# Antibody contacts on a hemerythrin-like protein

A surface made of helices and loops, mixing acidic, basic and neutral polar groups, poses a difficult chemical problem: a binder must displace water from these groups and repay them with well-placed partners. The site studied here belonged to a hemerythrin-like domain-containing protein from Pseudomonadota, and the binder was an antibody Fv. All structures and binding outcomes below were computed, and none was measured.

Target: MAYFTWSEELRVGNSFIDSDHQKLISLVNRLHDAMAQGHGKDILGKIFDELIRYTREHFTREEEHMQKIRYADFAAHKQEHDKLIKDVVDLQSKFNAGNGMLSVQVSGFLRNWLVNHIMKTDTKLASALQAA

Starting design: VH: DVQLQESGPSLVKPSQTLSLTCSVTGDSVSKRLWSWIRKFPGNRLEYMGYVNKNGNTNYNPSLKSRISITRDTSKNQYYLDLNSVTTEDTATYYCANGDLKYWGQGTLVTVSA VL: DIVLTQSPATLSVTPGNSVSLSCRASQSVEKSLHWYQQKSHESPRLLIKYATESVSGIPSRFSGSGSGTDFTLSINSVETEDFGMYFCQQSFNGPLTFGGGTKLEIK

The predicted pose of the binder on its target:
Amino acid sequence: MAYFTWSEELRVGNSFIDSDHQKLISLVNRLHDAMAQGHGKDILGKIFDELIRYTREHFTREEEHMQKIRYADFAAHKQEHDKLIKDVVDLQSKFNAGNGMLSVQVSGFLRNWLVNHIMKTDTKLASALQAA
Amino acid sequence: DVQLQESGPSLVKPSQTLSLTCSVTGDSVSKRLWSWIRKFPGNRLEYMGYVNKNGNTNYNPSLKSRISITRDTSKNQYYLDLNSVTTEDTATYYCANGDLKYWGQGTLVTVSA
Amino acid sequence: DIVLTQSPATLSVTPGNSVSLSCRASQSVEKSLHWYQQKSHESPRLLIKYATESVSGIPSRFSGSGSGTDFTLSINSVETEDFGMYFCQQSFNGPLTFGGGTKLEIK
Repeated sequence: MAYFTWSEELRVGNSFIDSDHQKLISLVNRLHDAMAQGHGKDILGKIFDELIRYTREHFTREEEHMQKIRYADFAAHKQEHDKLIKDVVDLQSKFNAGNGMLSVQVSGFLRNWLVNHIMKTDTKLASALQAA
Repeated sequence: DVQLQESGPSLVKPSQTLSLTCSVTGDSVSKRLWSWIRKFPGNRLEYMGYVNKNGNTNYNPSLKSRISITRDTSKNQYYLDLNSVTTEDTATYYCANGDLKYWGQGTLVTVSA
Repeated sequence: DIVLTQSPATLSVTPGNSVSLSCRASQSVEKSLHWYQQKSHESPRLLIKYATESVSGIPSRFSGSGSGTDFTLSINSVETEDFGMYFCQQSFNGPLTFGGGTKLEIK
């Protein structure tokens, strides 16, 4: 039973965006499961680093497509991306310094952020890409 | 308890438009993603497309510009239009929710002169 | 499009025996693979979602396994009501696609 289950209600209708979102959900589940199972700092750090790297790659793919079609809401959409990256990099820094723990609250934050971003912001991008 | 029911003609002539209605009870058409699927003779299933809660559509490229999925939220219904049909469009047509858990009973549409 | 290849095309079984049905994807669908049963003159019935997850109201003799490209539906102790067609379906990449089906019939 997965912590964060993909639902077709999350589908925005763009092939790379939808497959990237399913991969991000899988990575959130891996992080959550590792925390729930009590894995050590090395394993949690590796999963968290992979999640951050894939998130950056996904945001880059979206932003490149937004620029290609001269997407009107590019600045606002990129601002959401930049804020998440800053927040997760700050968490990564605290974790690596030994002053913070990765807890299930982190996976809950990521899940809520993804659902809100997908349903409010990526839906608009997917529609613009389909029309272009 | 979600229920879906297809309705429409069982016979359509080539070159005409196939038009079907899905009536939904137990949930709101305006709040969910809703799908159309068809099953050809010989048991091949094809996902045709959807309309989502924002009214946006996405269609299987195999159907190109022949397909249109629309909805009427006041009647709690959504619709399939398939233009320029041929005998190869003969199939049982199903409406279903987004996760493909709830399906209508299916309606056989024959395309014949 | 992601092609799902099901094998065998037909599987004959004596009730009480166990069977496994195979679905192979042309590229990774991770765990976004679902199994359906369709009996004659009925609509498809969801059996297993996300490769391994049970569905409410489905008998426990149905189970799924696999991830990536290779998936299996297992039916322990087949019952007479289990005969019919079985389809896999992927939701990882658009368009959503179905396998060609496996017919389960009485031996």

Each chain is numbered sequentially. Binder residues are marked VH or VL, and unmarked residues belong to the target. Each trial was compared with the current lead, initially the starting design.

## The hydrogen-bond network

VL Asn93Asp was predicted to weaken binding greatly. The CDR-L3 asparagine had hydrogen-bonded to Ser15, and the variant yielded no reliable complex. Since aspartate is nearly the same shape, its charge was the likelier cause.

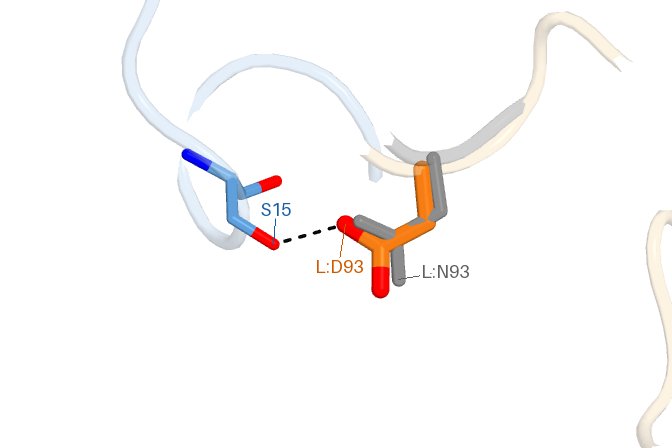
VL Asn93Asp beside Ser15, with the old side chain gray, the new one orange and target residues blue. These views use one predicted model apiece and draw its polar contacts as dashes; only those that persist from model to model count as bonds in the text.

VL Ser32His ranked far lower. The CDR-L1 serine had hydrogen-bonded to Gln22, and with histidine no convincing binding mode emerged. The ring may have been too bulky for that position.

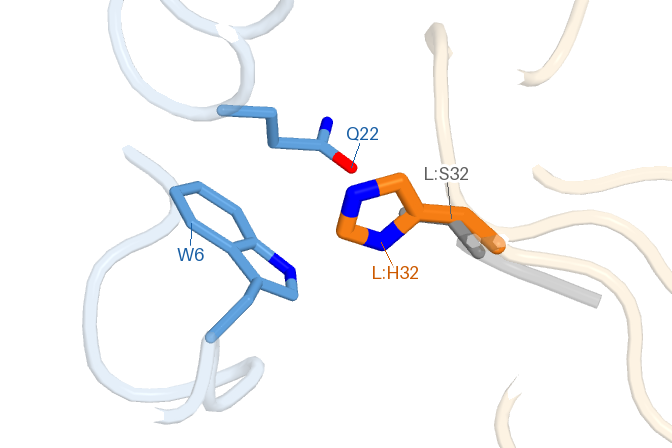
VL Ser32His with target Trp6 and Gln22.

The pair VH Tyr50Asn + VH Asp99Thr was computed to be strongly unfavorable. The CDR-H2 tyrosine had rested against Arg11 and hydrogen-bonded to the Gly13 backbone, while the CDR-H3 aspartate bonded to the Glu8 backbone. The variant's placement was uncertain, and neither edit could be blamed alone.

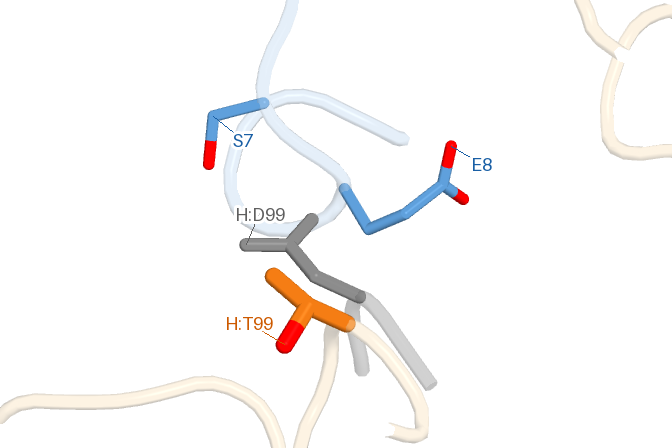
VH Asp99Thr with target Ser7 and Glu8.

VL Ser32Asp also ranked far lower, with no dependable complex to inspect. Both histidine and aspartate can form hydrogen bonds, so the pairing with Gln22 probably required serine's small size as well as its polarity.

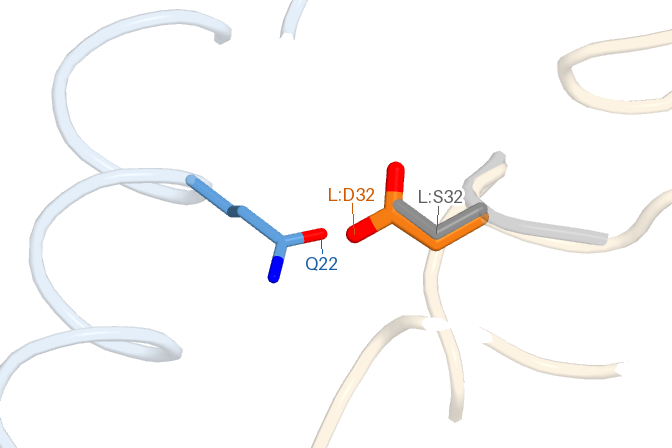
VL Ser32Asp near Gln22, with the variant overlaid on the earlier design's pose.

Together, VH Tyr50Asp + VH Asn58Ile were predicted to weaken binding sharply. Both original CDR-H2 side chains had hydrogen-bonded to the Gly13 backbone, and the variant could not be placed with confidence. Removing the ring beside Arg11, the amide, or both could have been responsible.

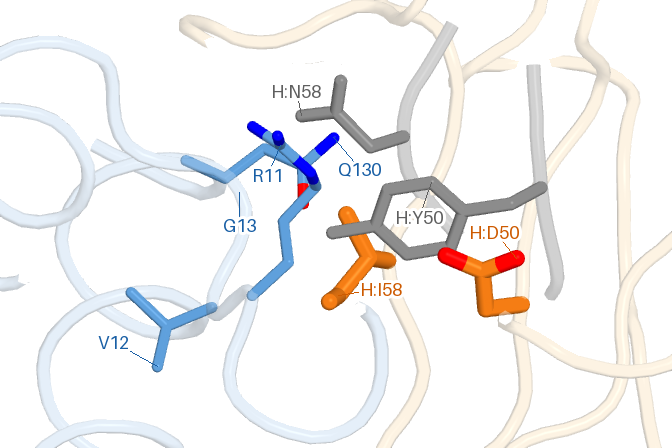
VH Tyr50Asp + VH Asn58Ile with target Arg11, Val12, Gly13 and Gln130.

For VL Ser91Glu, the computed effect was highly unfavorable. This CDR-L3 serine had bonded to Arg11 and Gln22 through its backbone, and the variant had no trustworthy arrangement. A long, charged side chain plausibly prevented so close an approach.

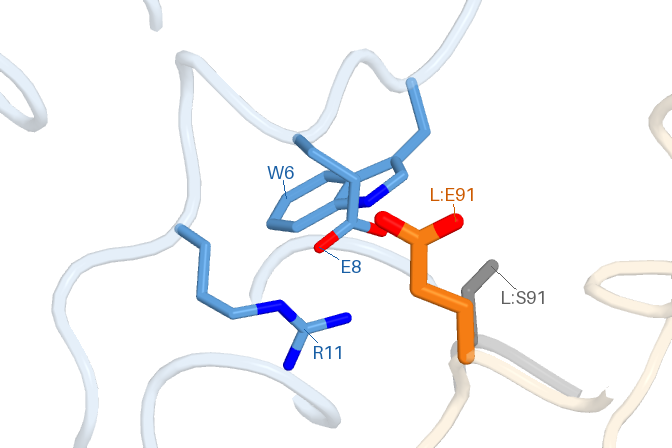
VL Ser91Glu near Trp6, Glu8 and Arg11, with the variant overlaid on the earlier design's pose.

## The amino-terminal edge and the aromatic contacts

VL Glu53Gln ranked higher and became the current lead. The CDR-L2 glutamate had grazed Ala2, and glutamine brushed Met1, Ala2 and Thr5, contacts too faint to explain the gain. Elsewhere, VH Leu33 settled against Arg11, VH Tyr50 settled against Gly13, and VH Asn52 bonded to the Arg11 backbone. Hydrogen bonds were lost from VH Asp99 to Glu8, VL Tyr50 to Trp6 and VL Asn93 to Ser15. Removing the charge may have allowed the antibody to sit differently.

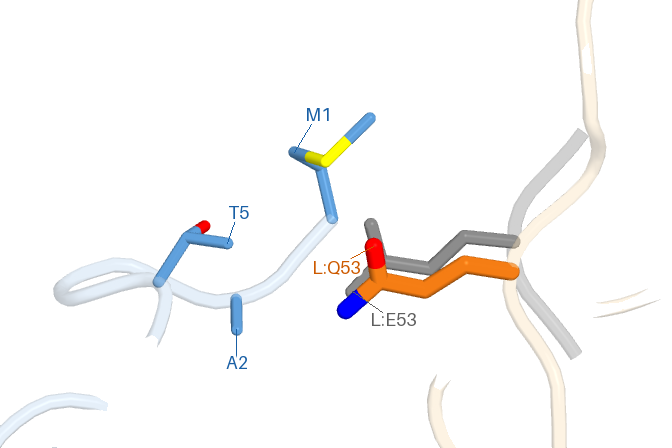
VL Glu53Gln with target Met1, Ala2 and Thr5.

With VL Phe92Leu, predicted binding weakened greatly. The CDR-L3 ring had lain across Ser19, Gln22 and Lys23, with its backbone bonded to Gln22. Leucine gave no credible complex, suggesting that this helix face needed a broad, flat partner and that hydrophobicity alone was insufficient.

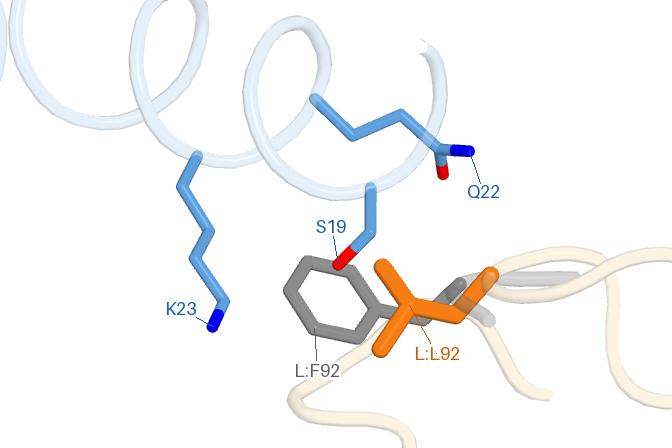
VL Phe92Leu with target Ser19, Gln22 and Lys23.

VH Tyr50Phe + VL Tyr50Asn ranked far lower. Phenylalanine kept the contacts with Arg11 and Gly13 and added Val12, but the CDR-L2 asparagine made no persistent contact where tyrosine had covered Trp6 and bonded to Glu8. VH Leu33 lost Arg11 and VH Asn52 lost its bonds to the target backbone, although new packing appeared at Glu8, Gly13 and Thr123. Loss of the VL ring was a plausible cause, but the missing VH hydroxyl could also have mattered.

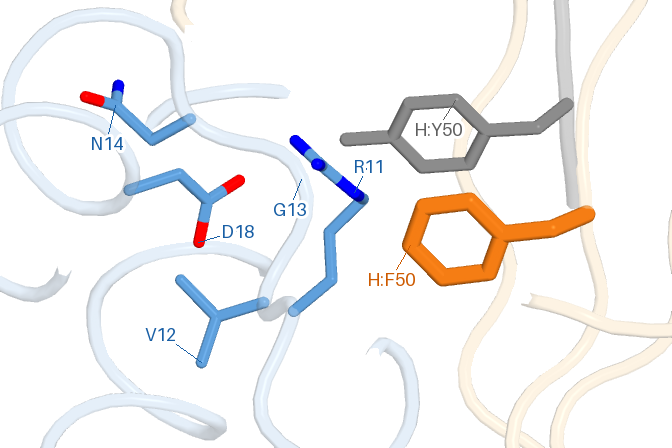
VH Tyr50Phe with target Arg11, Val12, Gly13, Asn14 and Asp18.

## Around Glu8 and Arg11

VL Gly94Asp + VL Leu96Lys was predicted to strengthen binding, and both edits entered the current lead. The original CDR-L3 residues had only skimmed Ser15 and Arg11, respectively. The aspartate now formed a salt bridge with Arg11 and both packed against and hydrogen-bonded to Ser15, while the lysine formed a salt bridge with Glu8. VL Phe92 and VL Asn93 traded packing on Ser19 for hydrogen bonds to it, and VL Tyr50 released Glu8. The new ion pairs apparently outweighed the like charges nearby, Asp18 beside the aspartate and Arg11 beside the lysine, though neither edit was tested alone.

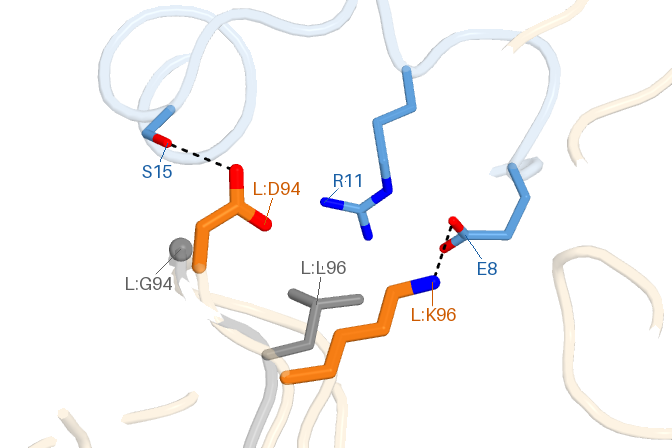
VL Gly94Asp + VL Leu96Lys with target Glu8, Arg11 and Ser15.

The combination VH Arg32Lys + VL Lys96Phe was computed to be unfavorable. In CDR-H1, arginine's packing on Glu9 dwindled to a faint contact, and VH Leu33 lost its backbone bond to that residue. Phenylalanine packed against Arg11 but gave up the Glu8 salt bridge, and the bridge from VL Asp94 to Arg11 also disappeared. VL Tyr50 regained Glu8, seemingly too little to offset these losses.

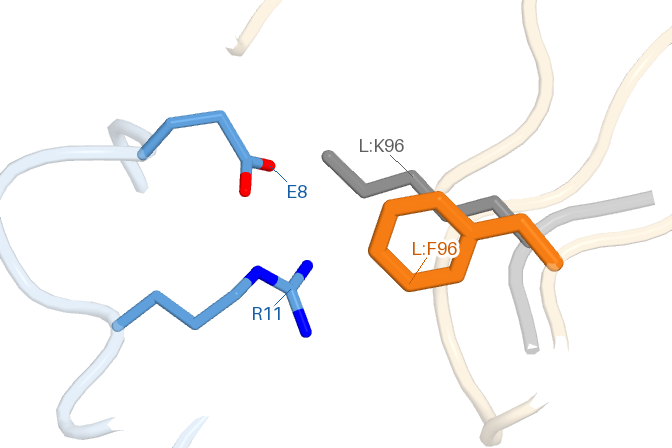
VL Lys96Phe with target Glu8 and Arg11.

VH Tyr50His ranked far lower and produced no well-defined complex. As the only isolated edit at this position, it suggested that a smaller, more polar ring could not replace tyrosine against Arg11 and Gly13.

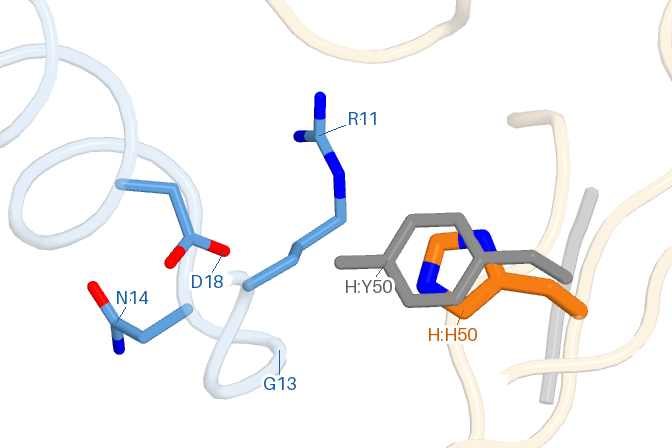
VH Tyr50His with target Arg11, Gly13, Asn14 and Asp18.

## The helical flanks

VH Thr57Val + VL Asn93Gly left predicted binding essentially unchanged and was not retained. The CDR-H2 bond to Gln130 survived, as expected for one made through the binder's backbone. Glycine gave up the hydrogen bond to Ser19, while VL Phe92 regained packing there. The asparagine thus appeared dispensable in this setting, consistent with charge having been the problem with aspartate.

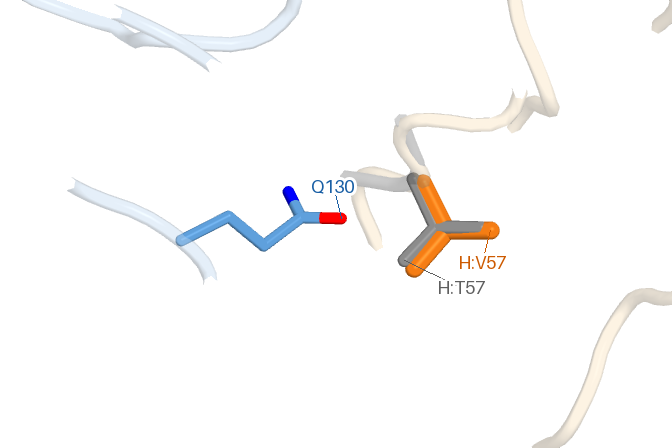
VH Thr57Val with target Gln130.

VH Thr57Ile + VL Glu30Leu was computed to be favorable and became the current lead. Isoleucine kept the backbone bond to Gln130. In CDR-L1, leucine packed against Lys23, replacing a salt bridge to that residue and a hydrogen bond to Ser26, and VL Phe92 again packed on Ser19. Exposed salt bridges often contribute little, so covering the lysine's hydrocarbon stem may have been worth more, but the two edits were not separated.

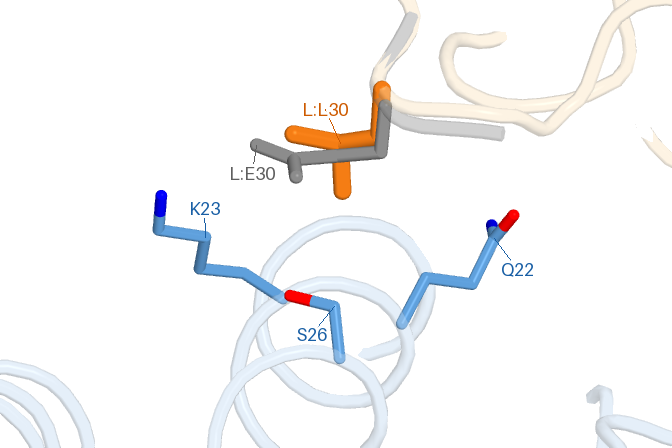
VL Glu30Leu with target Gln22, Lys23 and Ser26.

## What the site asks of a binder

The best design carried VH Thr57Ile + VL Glu30Leu + VL Glu53Gln + VL Gly94Asp + VL Leu96Lys. It ranked far higher than the starting design, and its interface was modelled with confidence.

Final design: VH: DVQLQESGPSLVKPSQTLSLTCSVTGDSVSKRLWSWIRKFPGNRLEYMGYVNKNGNINYNPSLKSRISITRDTSKNQYYLDLNSVTTEDTATYYCANGDLKYWGQGTLVTVSA VL: DIVLTQSPATLSVTPGNSVSLSCRASQSVLKSLHWYQQKSHESPRLLIKYATQSVSGIPSRFSGSGSGTDFTLSINSVETEDFGMYFCQQSFNDPKTFGGGTKLEIK

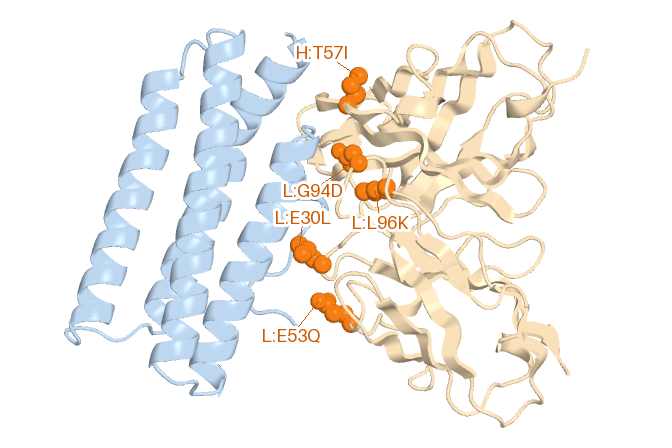
The final complex, with the target pale blue, the binder pale orange and side chains that differ from the start as orange spheres.

The predictions favored aromatic contacts surrounded by well-placed polar groups: VH Tyr50 against Arg11 and Gly13, VL Phe92 across Ser19 and Gln22, and probably VL Tyr50 on Trp6. They favored small serines at VL 32 and VL 91 near Gln22, and the pairing of VL Asp94 with Arg11 and VL Lys96 with Glu8. VH Arg32 on Glu9 also appeared worth keeping. At the margins, neutral glutamine was preferred at VL 53, and VL Leu30 and VH Ile57 were favored jointly.

The predictions argued against shrinking the aromatic side chains, enlarging the two serines, or placing an acid at VL 32, VL 91 or VL 93. Charge was favored where it met a specific opposite partner in the Glu8 and Arg11 region.